Substitutions in a nanobody against a RelE/ParE family toxin

Target, a type II toxin-antitoxin system RelE/ParE family toxin from Aquibium: MKIRLTRAASDEIQDIYGYLAIQLPSARAGFEERLLQVLRDIRDFPETGRATDKASVRIRNTRPYPYLIYFRTSASEVVVVRVLHGARDPKLCPPDLASRYP

Starting nanobody: QVQLVESGGGSVQAGGSLRLSCAASGTTSSIVLMGWFRQAPGKEREGVAALNIRRGSTYYADSVKGRFTVSLDNAKNTVYLQMNSLKPEDTALYYCAAFKKVPTADGIEFLIEYWGQGTQVTVSA

Computed backbone of the complex, before any changes:
Amino acid sequence: MKIRLTRAASDEIQDIYGYLAIQLPSARAGFEERLLQVLRDIRDFPETGRATDKASVRIRNTRPYPYLIYFRTSASEVVVVRVLHGARDPKLCPPDLASRYP
Amino acid sequence: QVQLVESGGGSVQAGGSLRLSCAASGTTSSIVLMGWFRQAPGKEREGVAALNIRRGSTYYADSVKGRFTVSLDNAKNTVYLQMNSLKPEDTALYYCAAFKKVPTADGIEFLIEYWGQGTQVTVSA
């Protein structure tokens, strides 16, 4: 199955890379590796993650990092729609994790 | 490939200012981030400032916030670092870096890094 990122999701990932490269440089390479792993998992197992109130949108965490991947699935592709800091969702991003990566 | 050419380094007394430039050339259309890193003798390289090319978002190390400004001339593919109120602890070799987006066949994107040769900044007390 193919995976695709929206413009918004791609921009958000690039902002995270920029933030980490400057503010938490020891975390950038690890985050990139973890993100790639999670995206491949979503591509191969799109039924994973937490369902949301919005039809077809699911969320996957990137622990140990506080970022959440919002995605939806069709018959032929997975679309990553947002990649956001998880401070708004304490069930998936505990507050102490959120505070390490503001 | 991408080539980065830095300029503007030099020696200055504490409280002074310098402006660094980094011109990118080659296959630059997929560059998504550019920034400045520095390495002082005996220390690890650290991030100084970066800019998201499309969004214009900027990031600064806490030690330089309010003193340094990163900016972009998109027409020239050139990023600048305006360094004001310089301190002796800003003494370092300053590197320009560019991060280029590379998609994979499965649609997942990763970044590759390009680095300049570095330009020396020396701030005397």

The site spans a helical stretch of the target from Ser10 to Gln23, further helical residues from Arg28 to Arg43, and the strand residues Ile3 and Leu5. The nanobody's CDR2 faces the first stretch, while CDR3 lies mainly along the second. Numbering is sequential in each chain and follows no antibody scheme. All structures and binding outcomes here are computed, not measured. Each variant is built on and compared with the current lead, initially the starting nanobody.

Variant 1. What does p.Asn52Arg/p.Ser57Thr do in CDR2? Result: predicted binding is about the same, so neither substitution is kept. Asn52 and Ser57 both hydrogen-bond to target Asp15. Arg52 instead forms salt bridges with target Asp11 and Asp15 and a hydrogen bond to Gln14, while Thr57 has no lasting contact. Gains and losses may cancel.

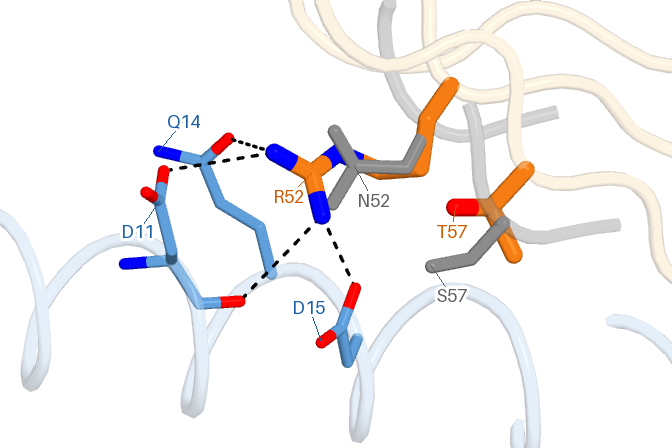
Substitutions p.Asn52Arg/p.Ser57Thr beside target Asp11, Gln14 and Asp15, with old side chains gray, new ones orange and target residues blue. Dashes in these pictures mark polar contacts in a single prediction; the description keeps to bonds found in a majority of the models.

Variant 2. How does p.Tyr59Leu fare in CDR2? Result: it is predicted to bind far worse and is dropped. Tyr59 hydrogen-bonds to target Asp15 and lies across Gly18, Tyr19 and Ile22. Leucine reaches only Gly18 and Tyr19, and the binder's Asn52 and Ser57 also lose their bonds to Asp15. The shorter, branched side chain probably unsettles the loop's hold on this helix.

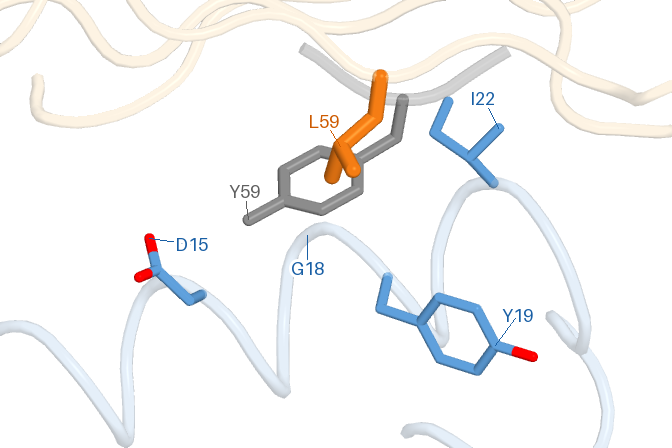
Substitution p.Tyr59Leu with target Asp15, Gly18, Tyr19 and Ile22.

Variant 3. What follows from p.Ile108Leu in CDR3? Result: the variant comes out ahead in the prediction and becomes the current lead. Both isomers touch target Leu39 and Arg40, but leucine trades a contact with Ile3 for one with Leu36. Binder Asp106 also gains a salt bridge to target Arg40. Branching farther from the backbone may fit this largely hydrophobic patch better.

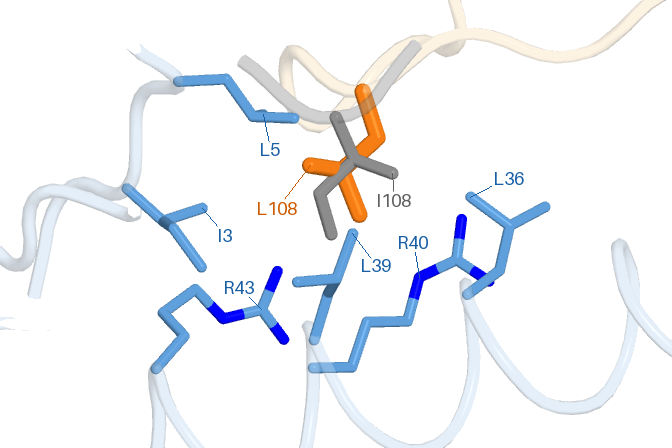
Substitution p.Ile108Leu with target Ile3, Leu5, Leu36, Leu39, Arg40 and Arg43.

Variant 4. How does the same position respond to p.Leu108Tyr? Result: the calculation disfavors it, and Leu108 stays. Tyrosine reaches target Ile3 but loses Leu36, and the salt bridge from binder Asp106 to target Arg40 disappears. The ring may be too bulky to sit as leucine does.

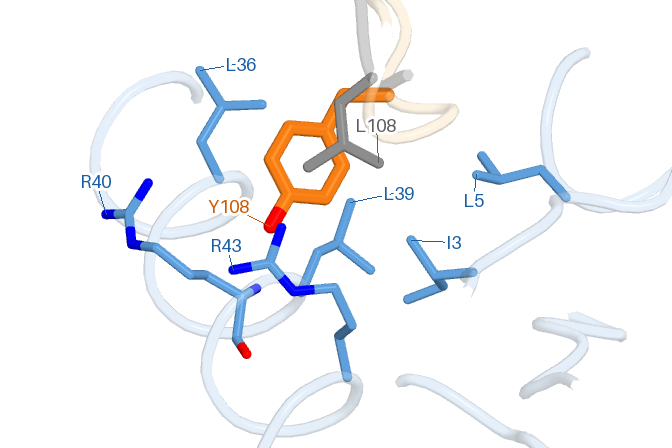
Substitution p.Leu108Tyr with target Ile3, Leu5, Leu36, Leu39, Arg40 and Arg43.

Variant 5. What is the effect of p.Phe99Tyr in CDR3? Result: the prediction is essentially unchanged, and the current lead stands. Either ring rests against target Arg28, and the added hydroxyl finds no partner on the target. Framework Phe37 loses contact with target Ile22 at no evident cost.

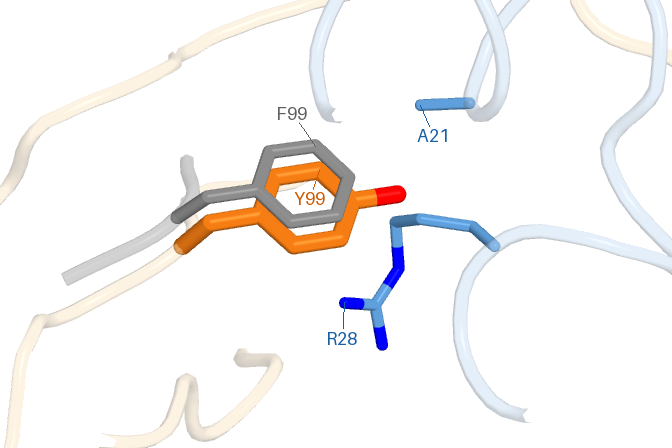
Substitution p.Phe99Tyr with target Ala21 and Arg28.

Variant 6. What does p.Phe110Tyr do in CDR3? Result: it comes out about level in the prediction and is not kept. Both side chains only graze target Glu32 and Leu36, which suggests a position at the rim with room for a hydroxyl.

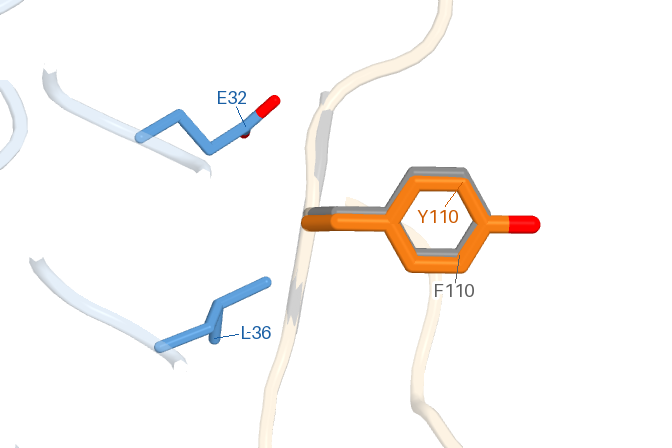
Substitution p.Phe110Tyr with target Glu32 and Leu36.

Variant 7. How does p.Tyr59Met fare in CDR2? Result: predicted binding holds roughly steady, and Tyr59 stays. Methionine gives up the hydrogen bond to target Asp15 and the contact with Tyr19, yet still touches Asp15, Gly18 and Ile22. Set beside the leucine variant, this suggests that reaching from Asp15 to Ile22 matters more than the hydroxyl.

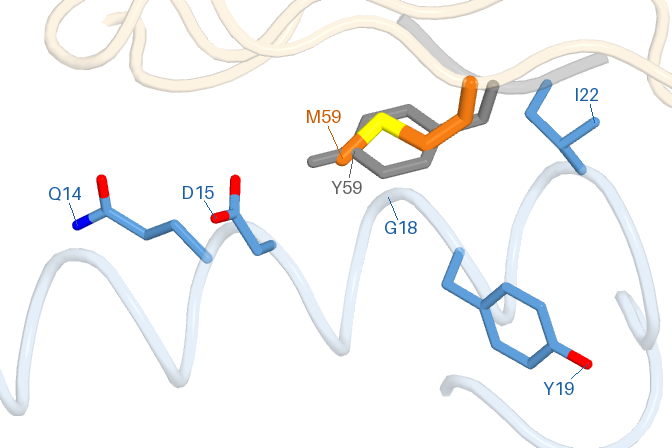
Substitution p.Tyr59Met with target Gln14, Asp15, Gly18, Tyr19 and Ile22.

Variant 8. What follows from p.Phe110Leu in CDR3? Result: the calculation has no real preference, so the current lead stands. Leucine settles against target Leu36, which phenylalanine only brushes. An aromatic ring appears unnecessary here, and the closer contact brings no evident reward.

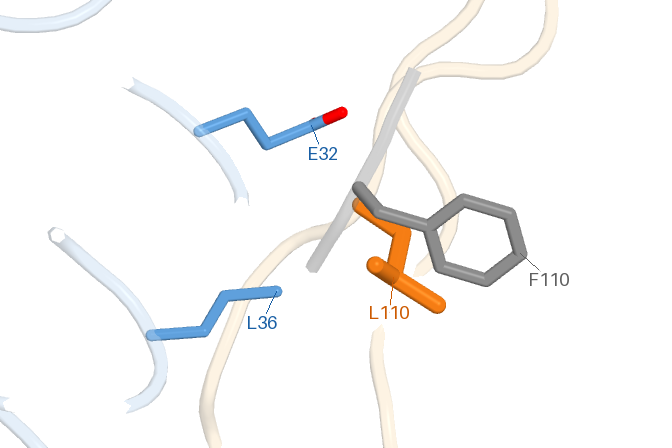
Substitution p.Phe110Leu with target Glu32 and Leu36.

Variant 9. What is the effect of p.Arg54Gly in CDR2? Result: it is predicted to bind about as well and is not carried forward. Arg54 forms a salt bridge with target Asp11 but also sits near the positive Arg7. Glycine removes both interactions, so the attraction and repulsion may have roughly balanced.

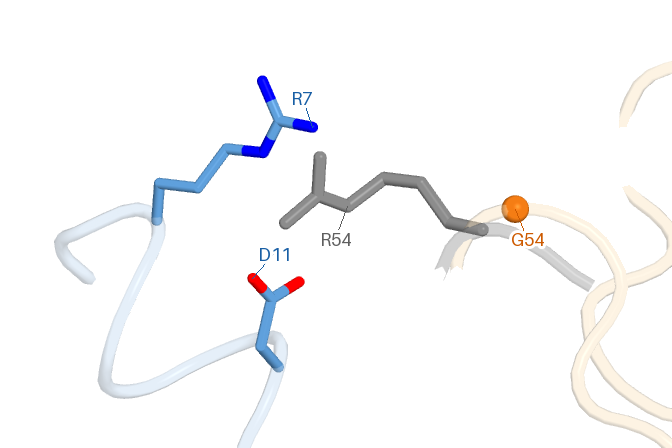
Substitution p.Arg54Gly with target Arg7 and Asp11.

Variant 10. How does p.Phe99Tyr/p.Leu108Phe fare in CDR3? Result: the pair comes out behind in the prediction and is dropped. Tyr99 still lies against target Arg28. Phe108 retains target Leu36, Leu39 and Arg40 and reaches Ile3, so its contacts do not explain the decline. Since p.Phe99Tyr alone is neutral, the likelier cause is the bulk of a ring at 108.

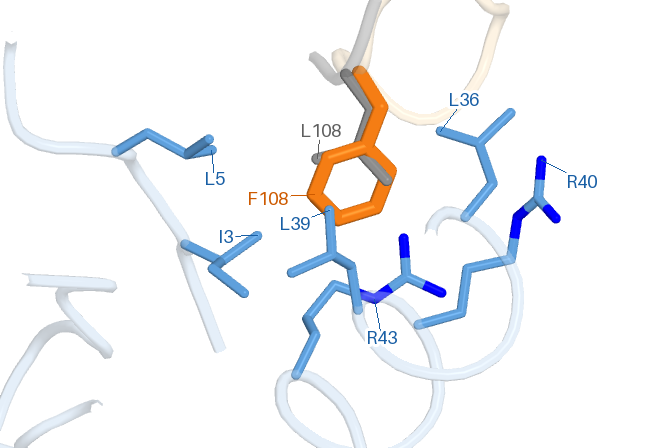
Substitution p.Leu108Phe with target Ile3, Leu5, Leu36, Leu39, Arg40 and Arg43.

Variant 11. What does p.Leu108Val do in CDR3? Result: it is predicted to bind worse, and Leu108 stays. Valine keeps target Leu36 but falls short of Leu39 and Arg40. With isoleucine and the aromatic variants also trailing leucine, this patch seems selective for both size and shape.

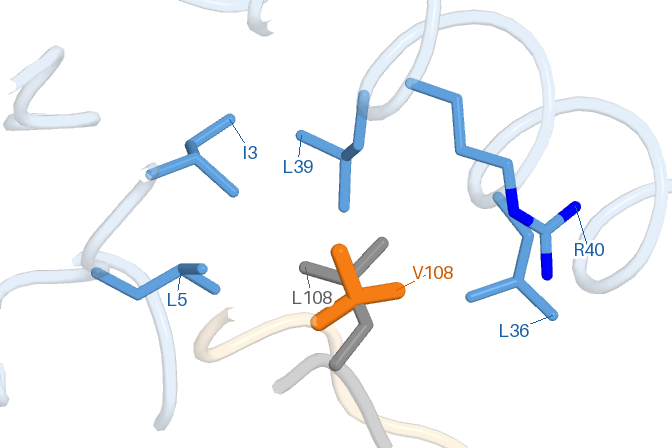
Substitution p.Leu108Val with target Ile3, Leu5, Leu36, Leu39 and Arg40.

Variant 12. What follows from p.Phe99Gln in CDR3? Result: it is disfavored by the calculation and dropped. Glutamine only skims target Tyr17 and Arg28, and framework Phe37 loses target Ala21 and Ile22. A flat ring, whether phenylalanine or tyrosine, probably gives Arg28 a better surface to lie on than a flexible amide does.

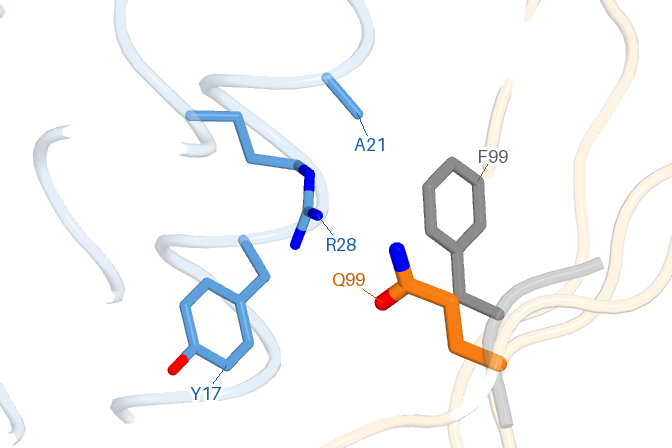
Substitution p.Phe99Gln with target Tyr17, Ala21 and Arg28.

Variant 13. What is the effect of p.Lys100Ala in CDR3? Result: the prediction hardly moves, and Lys100 stays. Neither side chain makes a persistent contact with the target, so this charge seems to contribute little to the interface.

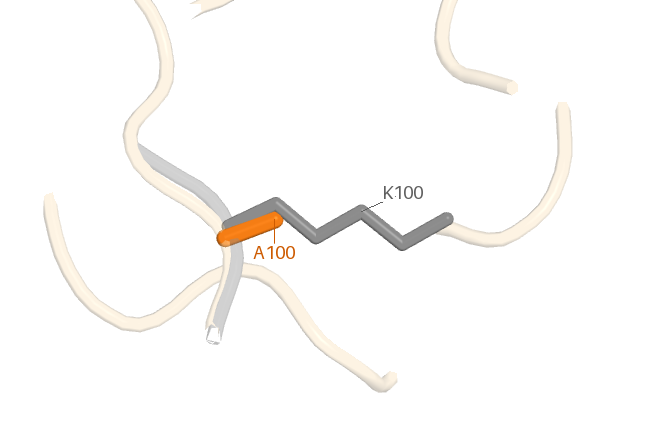
Substitution p.Lys100Ala, with no target residue near enough to draw.

Variant 14. How does p.Asn52Arg/p.Phe110Tyr fare across CDR2 and CDR3? Result: the pair is favored by the calculation and becomes the current lead. Arg52 replaces asparagine's hydrogen bond to target Asp15 with salt bridges to Asp11 and Asp15, plus hydrogen bonds to Gln14 and the Asp11 backbone. Tyr110 still only grazes target Glu32 and Leu36, while binder Glu109 gains contacts with target Leu5 and Ser10. Because p.Phe110Tyr alone is neutral, arginine's match to the acidic patch is the likelier cause. Arg52 is never tested alone, however, and gives no gain alongside Thr57 in variant 1.

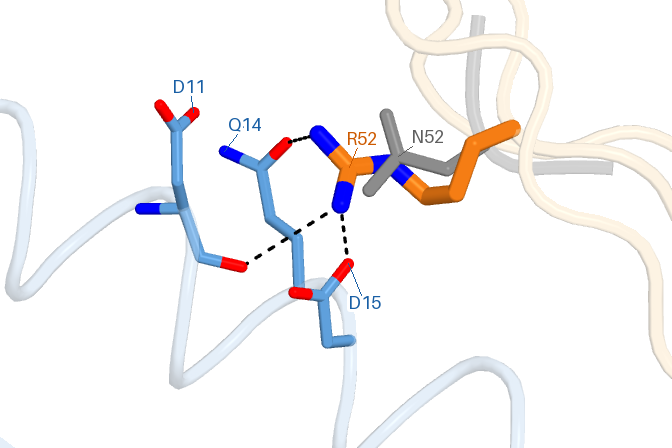
Substitution p.Asn52Arg with target Asp11, Gln14 and Asp15.

Variant 15. What does p.Glu109Phe do in CDR3? Result: it is predicted to bind better and becomes the current lead. Glutamate touches target Leu5 and hydrogen-bonds to Ser10. Phenylalanine gives up that bond but covers Leu5, Ser10, Ile13 and Gln14, and binder Leu108 now reaches target Leu5 too. The partly nonpolar surface between strand and helix probably suits a ring better than a carboxylate.

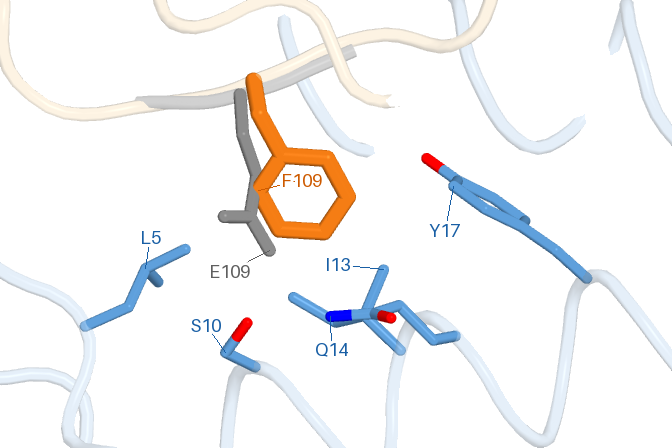
Substitution p.Glu109Phe with target Leu5, Ser10, Ile13, Gln14 and Tyr17.

Variant 16. What follows from p.Arg52Leu/p.Tyr110Arg across CDR2 and CDR3? Result: the pair comes out behind in the prediction and is dropped. Leu52 touches target Gln14 and Asp15 but has none of arginine's salt bridges or hydrogen bonds. Arg110 meets target Leu36 and pairs with target Glu33, while binder Leu108 and Phe109 both lose target Leu5. Either the lost charge pairing or the loosened CDR3 packing could be responsible, as the substitutions are not tested separately.

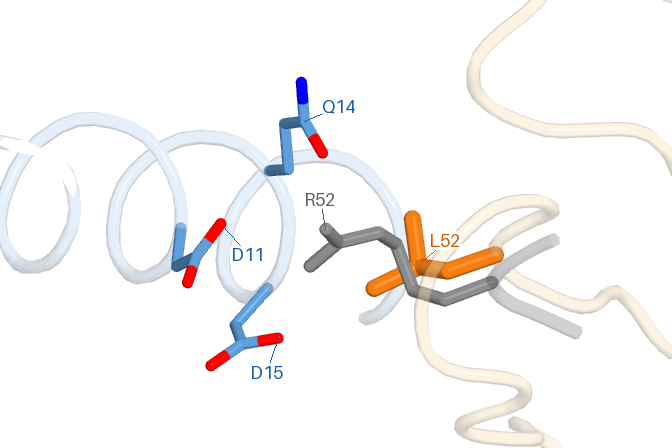
Substitution p.Arg52Leu with target Asp11, Gln14 and Asp15.

The best design overall is variant 15, carrying p.Asn52Arg/p.Ile108Leu/p.Glu109Phe/p.Phe110Tyr. It is predicted to bind far better than the starting nanobody, and its interface is modelled with confidence.

Final nanobody: QVQLVESGGGSVQAGGSLRLSCAASGTTSSIVLMGWFRQAPGKEREGVAALRIRRGSTYYADSVKGRFTVSLDNAKNTVYLQMNSLKPEDTALYYCAAFKKVPTADGLFYLIEYWGQGTQVTVSA

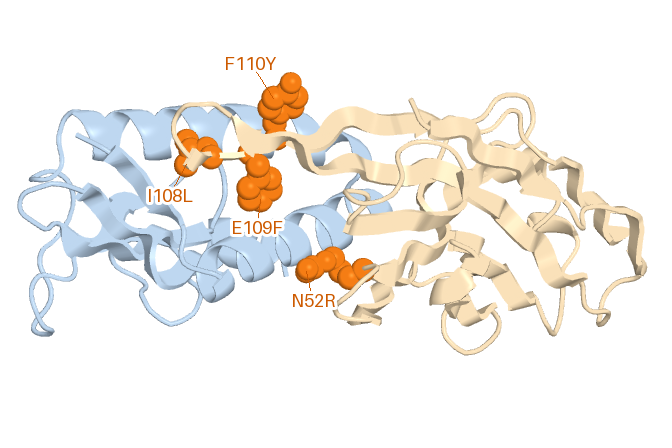
The whole final complex, with the target pale blue, the binder pale orange and side chains that differ from the start as orange spheres.

For this target, the predictions favor hydrophobic CDR3 side chains of the right shape: leucine at binder position 108 against target Leu36, Leu39 and Arg40, phenylalanine at 109 over target Leu5 and Ile13, and an aromatic ring at 99 beside target Arg28. In CDR2 they favor a long side chain at 59, tyrosine or methionine, spanning target Asp15 to Ile22, and probably arginine at 52 facing target Asp11 and Asp15. Binder Arg55, Asp106 and Glu113 supply further modelled salt bridges, though these positions are untested. Positions 54 and 100 tolerate the smaller residues tried, and 110 accepts phenylalanine, tyrosine or leucine. The predictions argue against leucine at 59, valine or an aromatic ring at 108, glutamine at 99, and leucine at 52 combined with arginine at 110.